User: What chemical problem does this site on the mycobacterial lipoprotein LpqE pose for a nanobody?

Reply: It mixes hydrophobic side chains with polar loops and several aspartates, so a binder must bury nonpolar surface while accommodating negative charge. Every structure and outcome here is a model's prediction, plausible but unmeasured.

User: Here are the sequences, each numbered sequentially.

Target: MLISASDIGADTTLGPPQQNPGGVAGVAVTFSNNAKTHTIDDLLVVFTDPAAAAQGAKDRPASLSKYVTGAPQPFSVGTNGIIVVGPSPDNTKSVTYVVFAEGKVVVDLEFDSGPNDAAPQDFVLDVAKKQDEAVKSRVS

Starting nanobody: QVQLVESGGGLVQAEGSLRLSCLVSGDISSAYSLGWYRQAPGKQREFVARIDSYDDTNYADSVRGRFTISKDNSKKTLYLQMGSLQPEDTAVYYCRLSYFTPYWGQGTQVTVSS

Predicted starting complex, target first:
Amino acid sequence: MLISASDIGADTTLGPPQQNPGGVAGVAVTFSNNAKTHTIDDLLVVFTDPAAAAQGAKDRPASLSKYVTGAPQPFSVGTNGIIVVGPSPDNTKSVTYVVFAEGKVVVDLEFDSGPNDAAPQDFVLDVAKKQDEAVKSRVS
Amino acid sequence: QVQLVESGGGLVQAEGSLRLSCLVSGDISSAYSLGWYRQAPGKQREFVARIDSYDDTNYADSVRGRFTISKDNSKKTLYLQMGSLQPEDTAVYYCRLSYFTPYWGQGTQVTVSS
Repeated sequence: MLISASDIGADTTLGPPQQNPGGVAGVAVTFSNNAKTHTIDDLLVVFTDPAAAAQGAKDRPASLSKYVTGAPQPFSVGTNGIIVVGPSPDNTKSVTYVVFAEGKVVVDLEFDSGPNDAAPQDFVLDVAKKQDEAVKSRVS
Repeated sequence: QVQLVESGGGLVQAEGSLRLSCLVSGDISSAYSLGWYRQAPGKQREFVARIDSYDDTNYADSVRGRFTISKDNSKKTLYLQMGSLQPEDTAVYYCRLSYFTPYWGQGTQVTVSS
């Protein structure tokens, strides 16, 4: 289900995957560049059925304010996709947070970088599409 | 490894124009972000302009309407056309390739005399 370091780009480090994070069925991993100045946190949560996952994605924006300051906007990947772009609450990072459902899976992608260095929209879209395809090929 | 070489800097009179070039040693057609940044003495490096792989552009407010970013994929070159230059545009200008693993050029000096 997870994308690989090569799907992100050259000189990308894949952190150790965490199975069933917080006791919830799924997997989480962090990608980082060599300098540790840019990261992508990738969380996949497995729901009982696609309707539950779709609702899970729809409900997710209510809990994102602890990661990013900004208004949710529609995002055209998967089901009920949303994107939030803004600073972290402590104003130390540029954050892009993406959530969508695919099949029984809800995907959370958090792109973190330094202030005033927000992730380009084409990069965010390309990573999200690759993660959606990896979920489709595995569980849909 | 990718190398970036800026050129085209120099001394120019206020209200003048200058075109910066950044030659990239690798393919730029798939780059998610190509951009120009600048650093004036005693200041932090600041964003100037960016072009993405869809050719959508973004500019800092201080240069919008005066500067134009463009690229030529066949020449592997990023450009910054700078018009209506003012003394406050004086800085070292850097090109940057990519977002997640950024590569930087060495910089080229632009000096705008009043």

For the first round, label Y to D at position 54 with F to W at position 100: beneficial, detrimental or neutral?

Reply: Detrimental, by prediction. In the baseline, our best design so far, CDR2's Y54 lies against target D122, while CDR3's F100 fills a pocket lined by target I8, F31, I40, F123 and polar neighbors. The variant has no reliable pose, leaving the cause open.

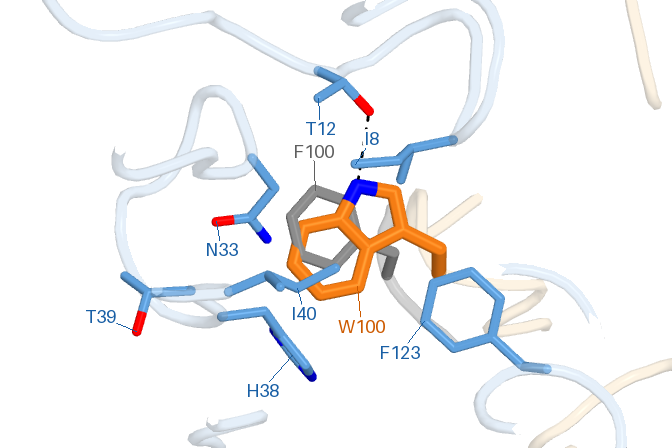
F to W at position 100, old side chain gray and new orange, with target residues including I8, I40 and F123 in blue. Each close-up shows one of several predicted models, with close polar atoms joined by dashes; the text goes by what most predictions agree on, which may be fewer bonds.

User: Does Y to R at position 99 with F to L at position 100 affect binding?

Reply: It seems to: predicted binding weakens. Binder Y99, in CDR3, rests against target H38, P120 and F123 and hydrogen-bonds to S113. The new placement is uncertain, but removing two adjacent rings plausibly spoils the fit.

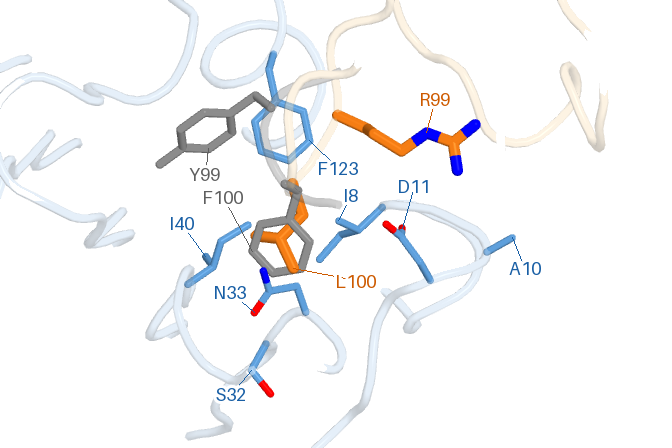
F to L at position 100 and Y to R at position 99, near target I8, I40 and F123.

User: What would you expect from T to M at position 101 with P to I at position 102?

Reply: Probably weaker binding. In CDR3, T101 touches target D11 and N33, and P102 grazes N33 and H38. No dependable pose emerges; larger hydrophobic groups may suit this polar patch poorly.

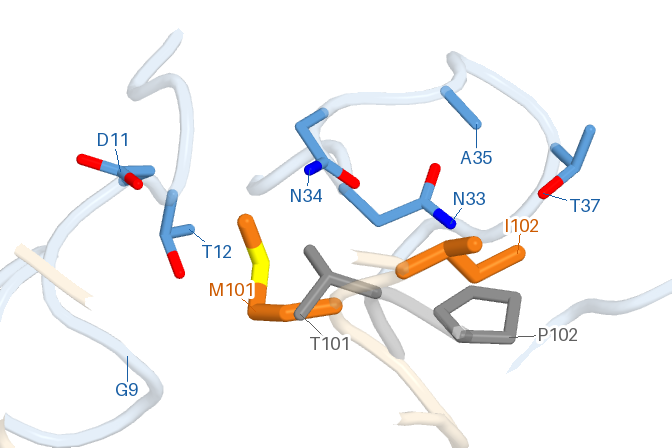
T to M at position 101 and P to I at position 102, near target D11 and N33.

User: Should I expect better or worse binding from Y to E at position 99 with F to Y at position 100?

Reply: Worse, the model predicts, and it cannot place the variant confidently. Glutamate may bring unwelcome charge toward target D117, and tyrosine's hydroxyl may lack a partner in the pocket.

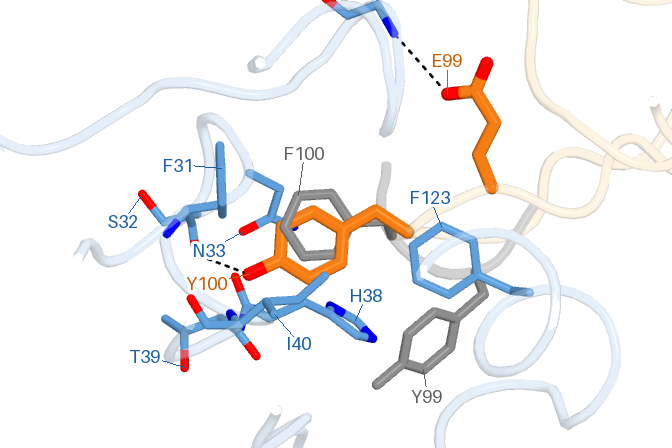
F to Y at position 100 and Y to E at position 99, near target H38, I40 and F123.

User: Is D to S at position 52 with Y to D at position 99 worth it?

Reply: Probably not; binding is predicted to fall. Serine removes a CDR2 charge close to target D122, but aspartate trades Y99's ring for another charge near target D117. With the pose unresolved, I can only suspect that the cost outweighs any relief.

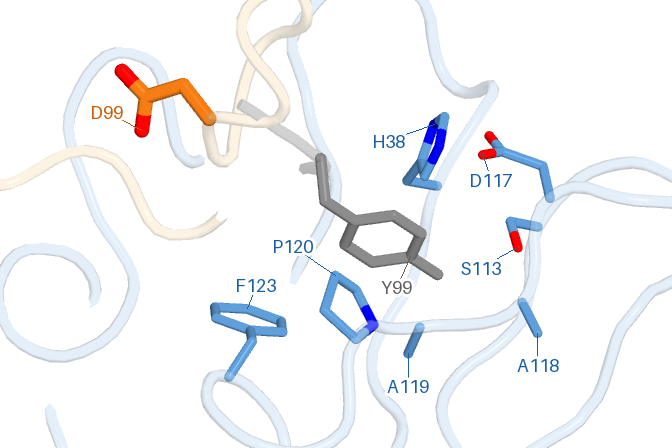
Y to D at position 99, overlaid on the earlier pose near target S113 and D117.

User: What does S to N at position 53 with Y to H at position 99 do to affinity?

Reply: It lowers predicted affinity. CDR2's S53 hydrogen-bonds to target D122 through both side chain and backbone. Asparagine may disturb that geometry, and histidine is shorter than tyrosine, though no trustworthy pose confirms either explanation.

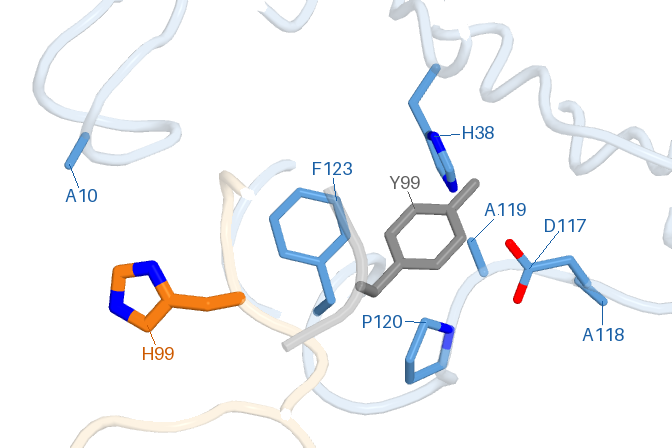
Y to H at position 99, overlaid on the earlier pose near target H38 and P120.

User: How would you label Y to L at position 99 with F to S at position 100?

Reply: Detrimental in the model, which finds no convincing arrangement. Leucine cannot hydrogen-bond to target S113 through its side chain, and serine would leave the pocket largely empty.

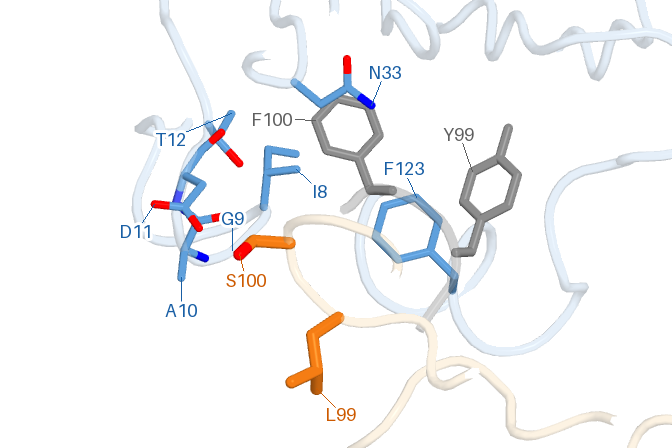
F to S at position 100 and Y to L at position 99, overlaid on the earlier pose near target I8 and F123.

User: Does S to R at position 53 with Y to S at position 99 change binding?

Reply: Apparently: modelled binding weakens. Arginine could in principle pair with target D122, but serine gives up Y99's broad packing. The new contacts are too uncertain to divide the blame.

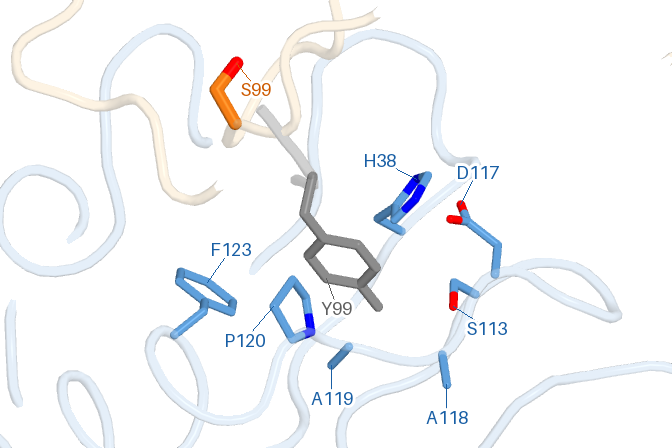
Y to S at position 99, overlaid on the earlier pose near target P120 and F123.

User: What might Y to K at position 54 with F to E at position 100 do to binding strength?

Reply: It is expected to weaken it, and no clear pose emerges. Lysine complements target D122 on paper, but burying glutamate among the target's hydrophobic side chains would likely be costly.

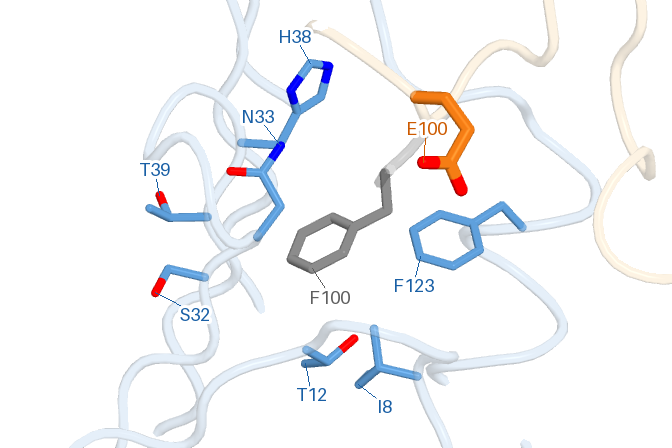
F to E at position 100, overlaid on the earlier pose near target I8 and F123.

User: Before I order D to G at position 52 with S to D at position 53, does it bind better or worse?

Reply: Worse, by prediction. The negative charge moves along CDR2, replacing a hydroxyl that bonds to target D122. Repulsion or a looser loop could be responsible, but the pose is unsettled.

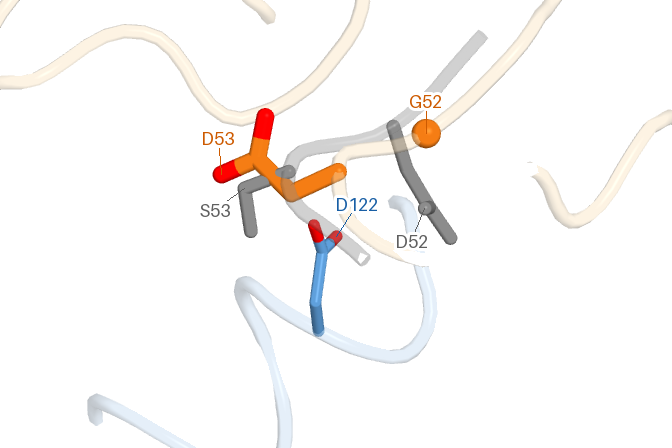
S to D at position 53 and D to G at position 52, near target D122.

User: I'm considering Y to D at position 54 with T to N at position 101. Worth it?

Reply: Probably, yes: a large gain is predicted, and both substitutions enter the baseline. Where T101 only packed, binder N101 hydrogen-bonds to target T12 and the backbone of A10, suggesting that an amide suits this loop. Binder D54 only brushes target D122.

Elsewhere, binder R50 gains a salt bridge to target D117, binder Y32 reaches target P120, and framework F47 meets target N116. Binder D52's close approach to target D122 disappears, as does Y99's backbone bond to target H38. Neither substitution can claim the gain alone.

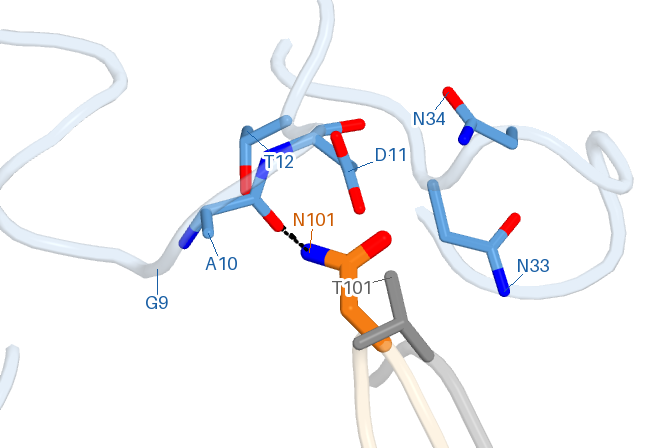
T to N at position 101, near target A10, D11 and T12.

User: What happens to affinity with Y to I at position 32 and Y to F at position 99?

Reply: Predicted affinity drops sharply. CDR1's Y32 covers target P120, D122, F123 and D126, hydrogen-bonding to the last; isoleucine touches only P120. Binder F99 keeps its packing but loses the hydrogen bonds to target S113 and the D117 backbone. Either loss could matter.

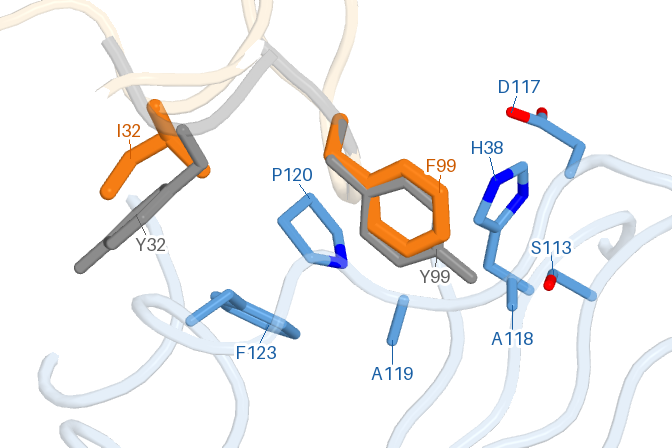
Y to F at position 99 and Y to I at position 32, near target S113, D117 and P120.

User: Which label fits D to E at position 54 with F to L at position 100?

Reply: Strongly detrimental, as computed, with no credible pose. Glutamate could extend its charge toward target D122, while leucine probably underfills the pocket.

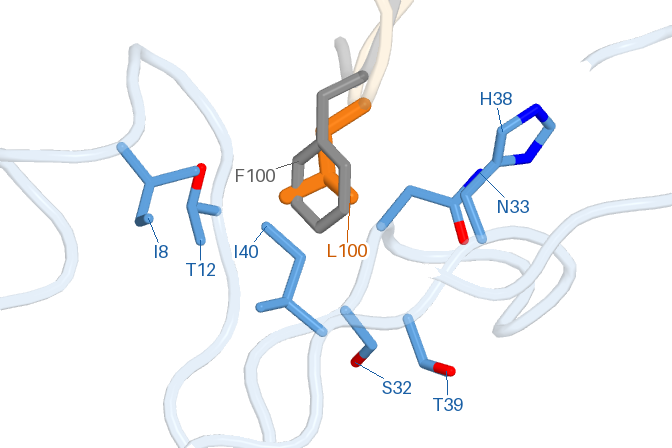
F to L at position 100, near target I8, H38 and I40.

User: Is binding affected by R to E at position 96 with Y to L at position 99?

Reply: It seems so: predicted binding weakens greatly. CDR3's R96 forms a salt bridge with target D117, which glutamate would likely repel, and leucine lacks Y99's ring and hydroxyl. The variant's own contacts are unresolved.

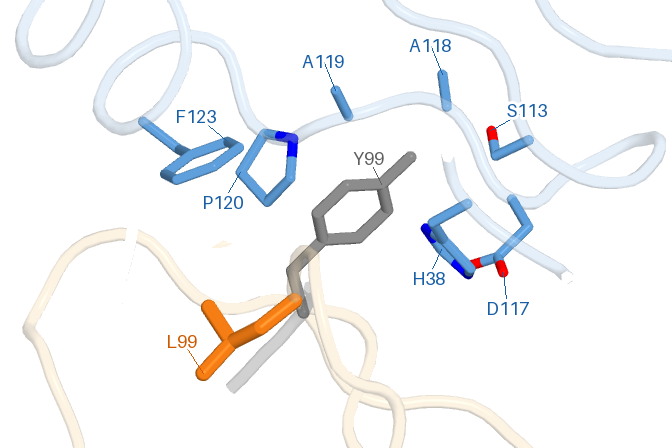
Y to L at position 99, near target S113, D117 and F123.

User: What do you expect from S to T at position 33 with F to W at position 100?

Reply: Stronger predicted binding, so both carry forward. CDR1's T33 packs against target P120, which serine only skimmed. Binder W100 keeps phenylalanine's contacts and adds a hydrogen bond to target T12, plausibly through its ring NH.

Binder Y99 regains its backbone bond to target H38 but loses its A118 contact and its bond to the D117 backbone. Binder N101 exchanges packing on target D11 for bonds to the D11 and N34 backbones. W100 and D54 fared worse together in the first round, so their effects seem to depend on the surrounding residues.

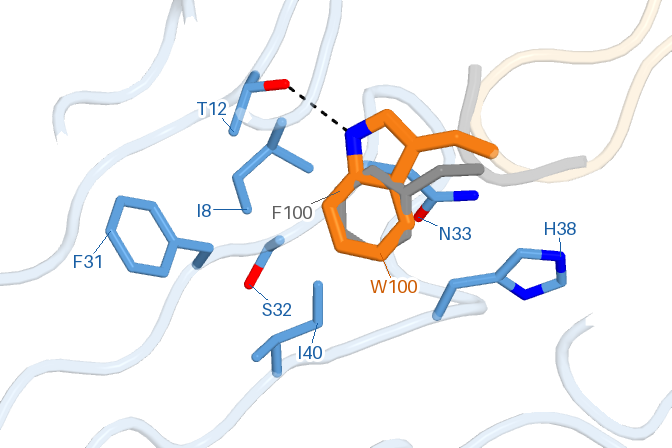
F to W at position 100, near target T12, F31 and I40.

User: Which design is best overall?

Reply: That last one, predicted to bind far better than the start, with moderate confidence in its interface.

Final nanobody: QVQLVESGGGLVQAEGSLRLSCLVSGDISSAYTLGWYRQAPGKQREFVARIDSDDDTNYADSVRGRFTISKDNSKKTLYLQMGSLQPEDTAVYYCRLSYWNPYWGQGTQVTVSS

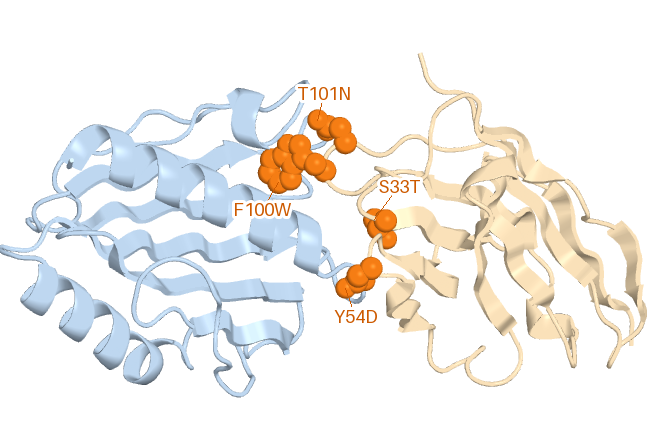
The final complex, target pale blue and binder pale orange, with side chains changed from the start as orange spheres.

User: So what does this target want?

Reply: The predictions favor a large aromatic at binder position 100, tryptophan in the best design, and tyrosine at 99, supplying both packing and a hydroxyl for target S113. They favor an amide at 101 facing the target loop around D11. Binder Y32 and T33 cover target P120, binder R50 and R96 pair with target D117, and binder S53 bonds to target D122.

They argue against replacing Y99, putting small or charged residues at 100, or reversing R96's charge. Acidic groups near the target's aspartates deserve caution, although binder D54 is tolerated beside target D122. Since substitutions always come in pairs here, each single-position preference remains an inference.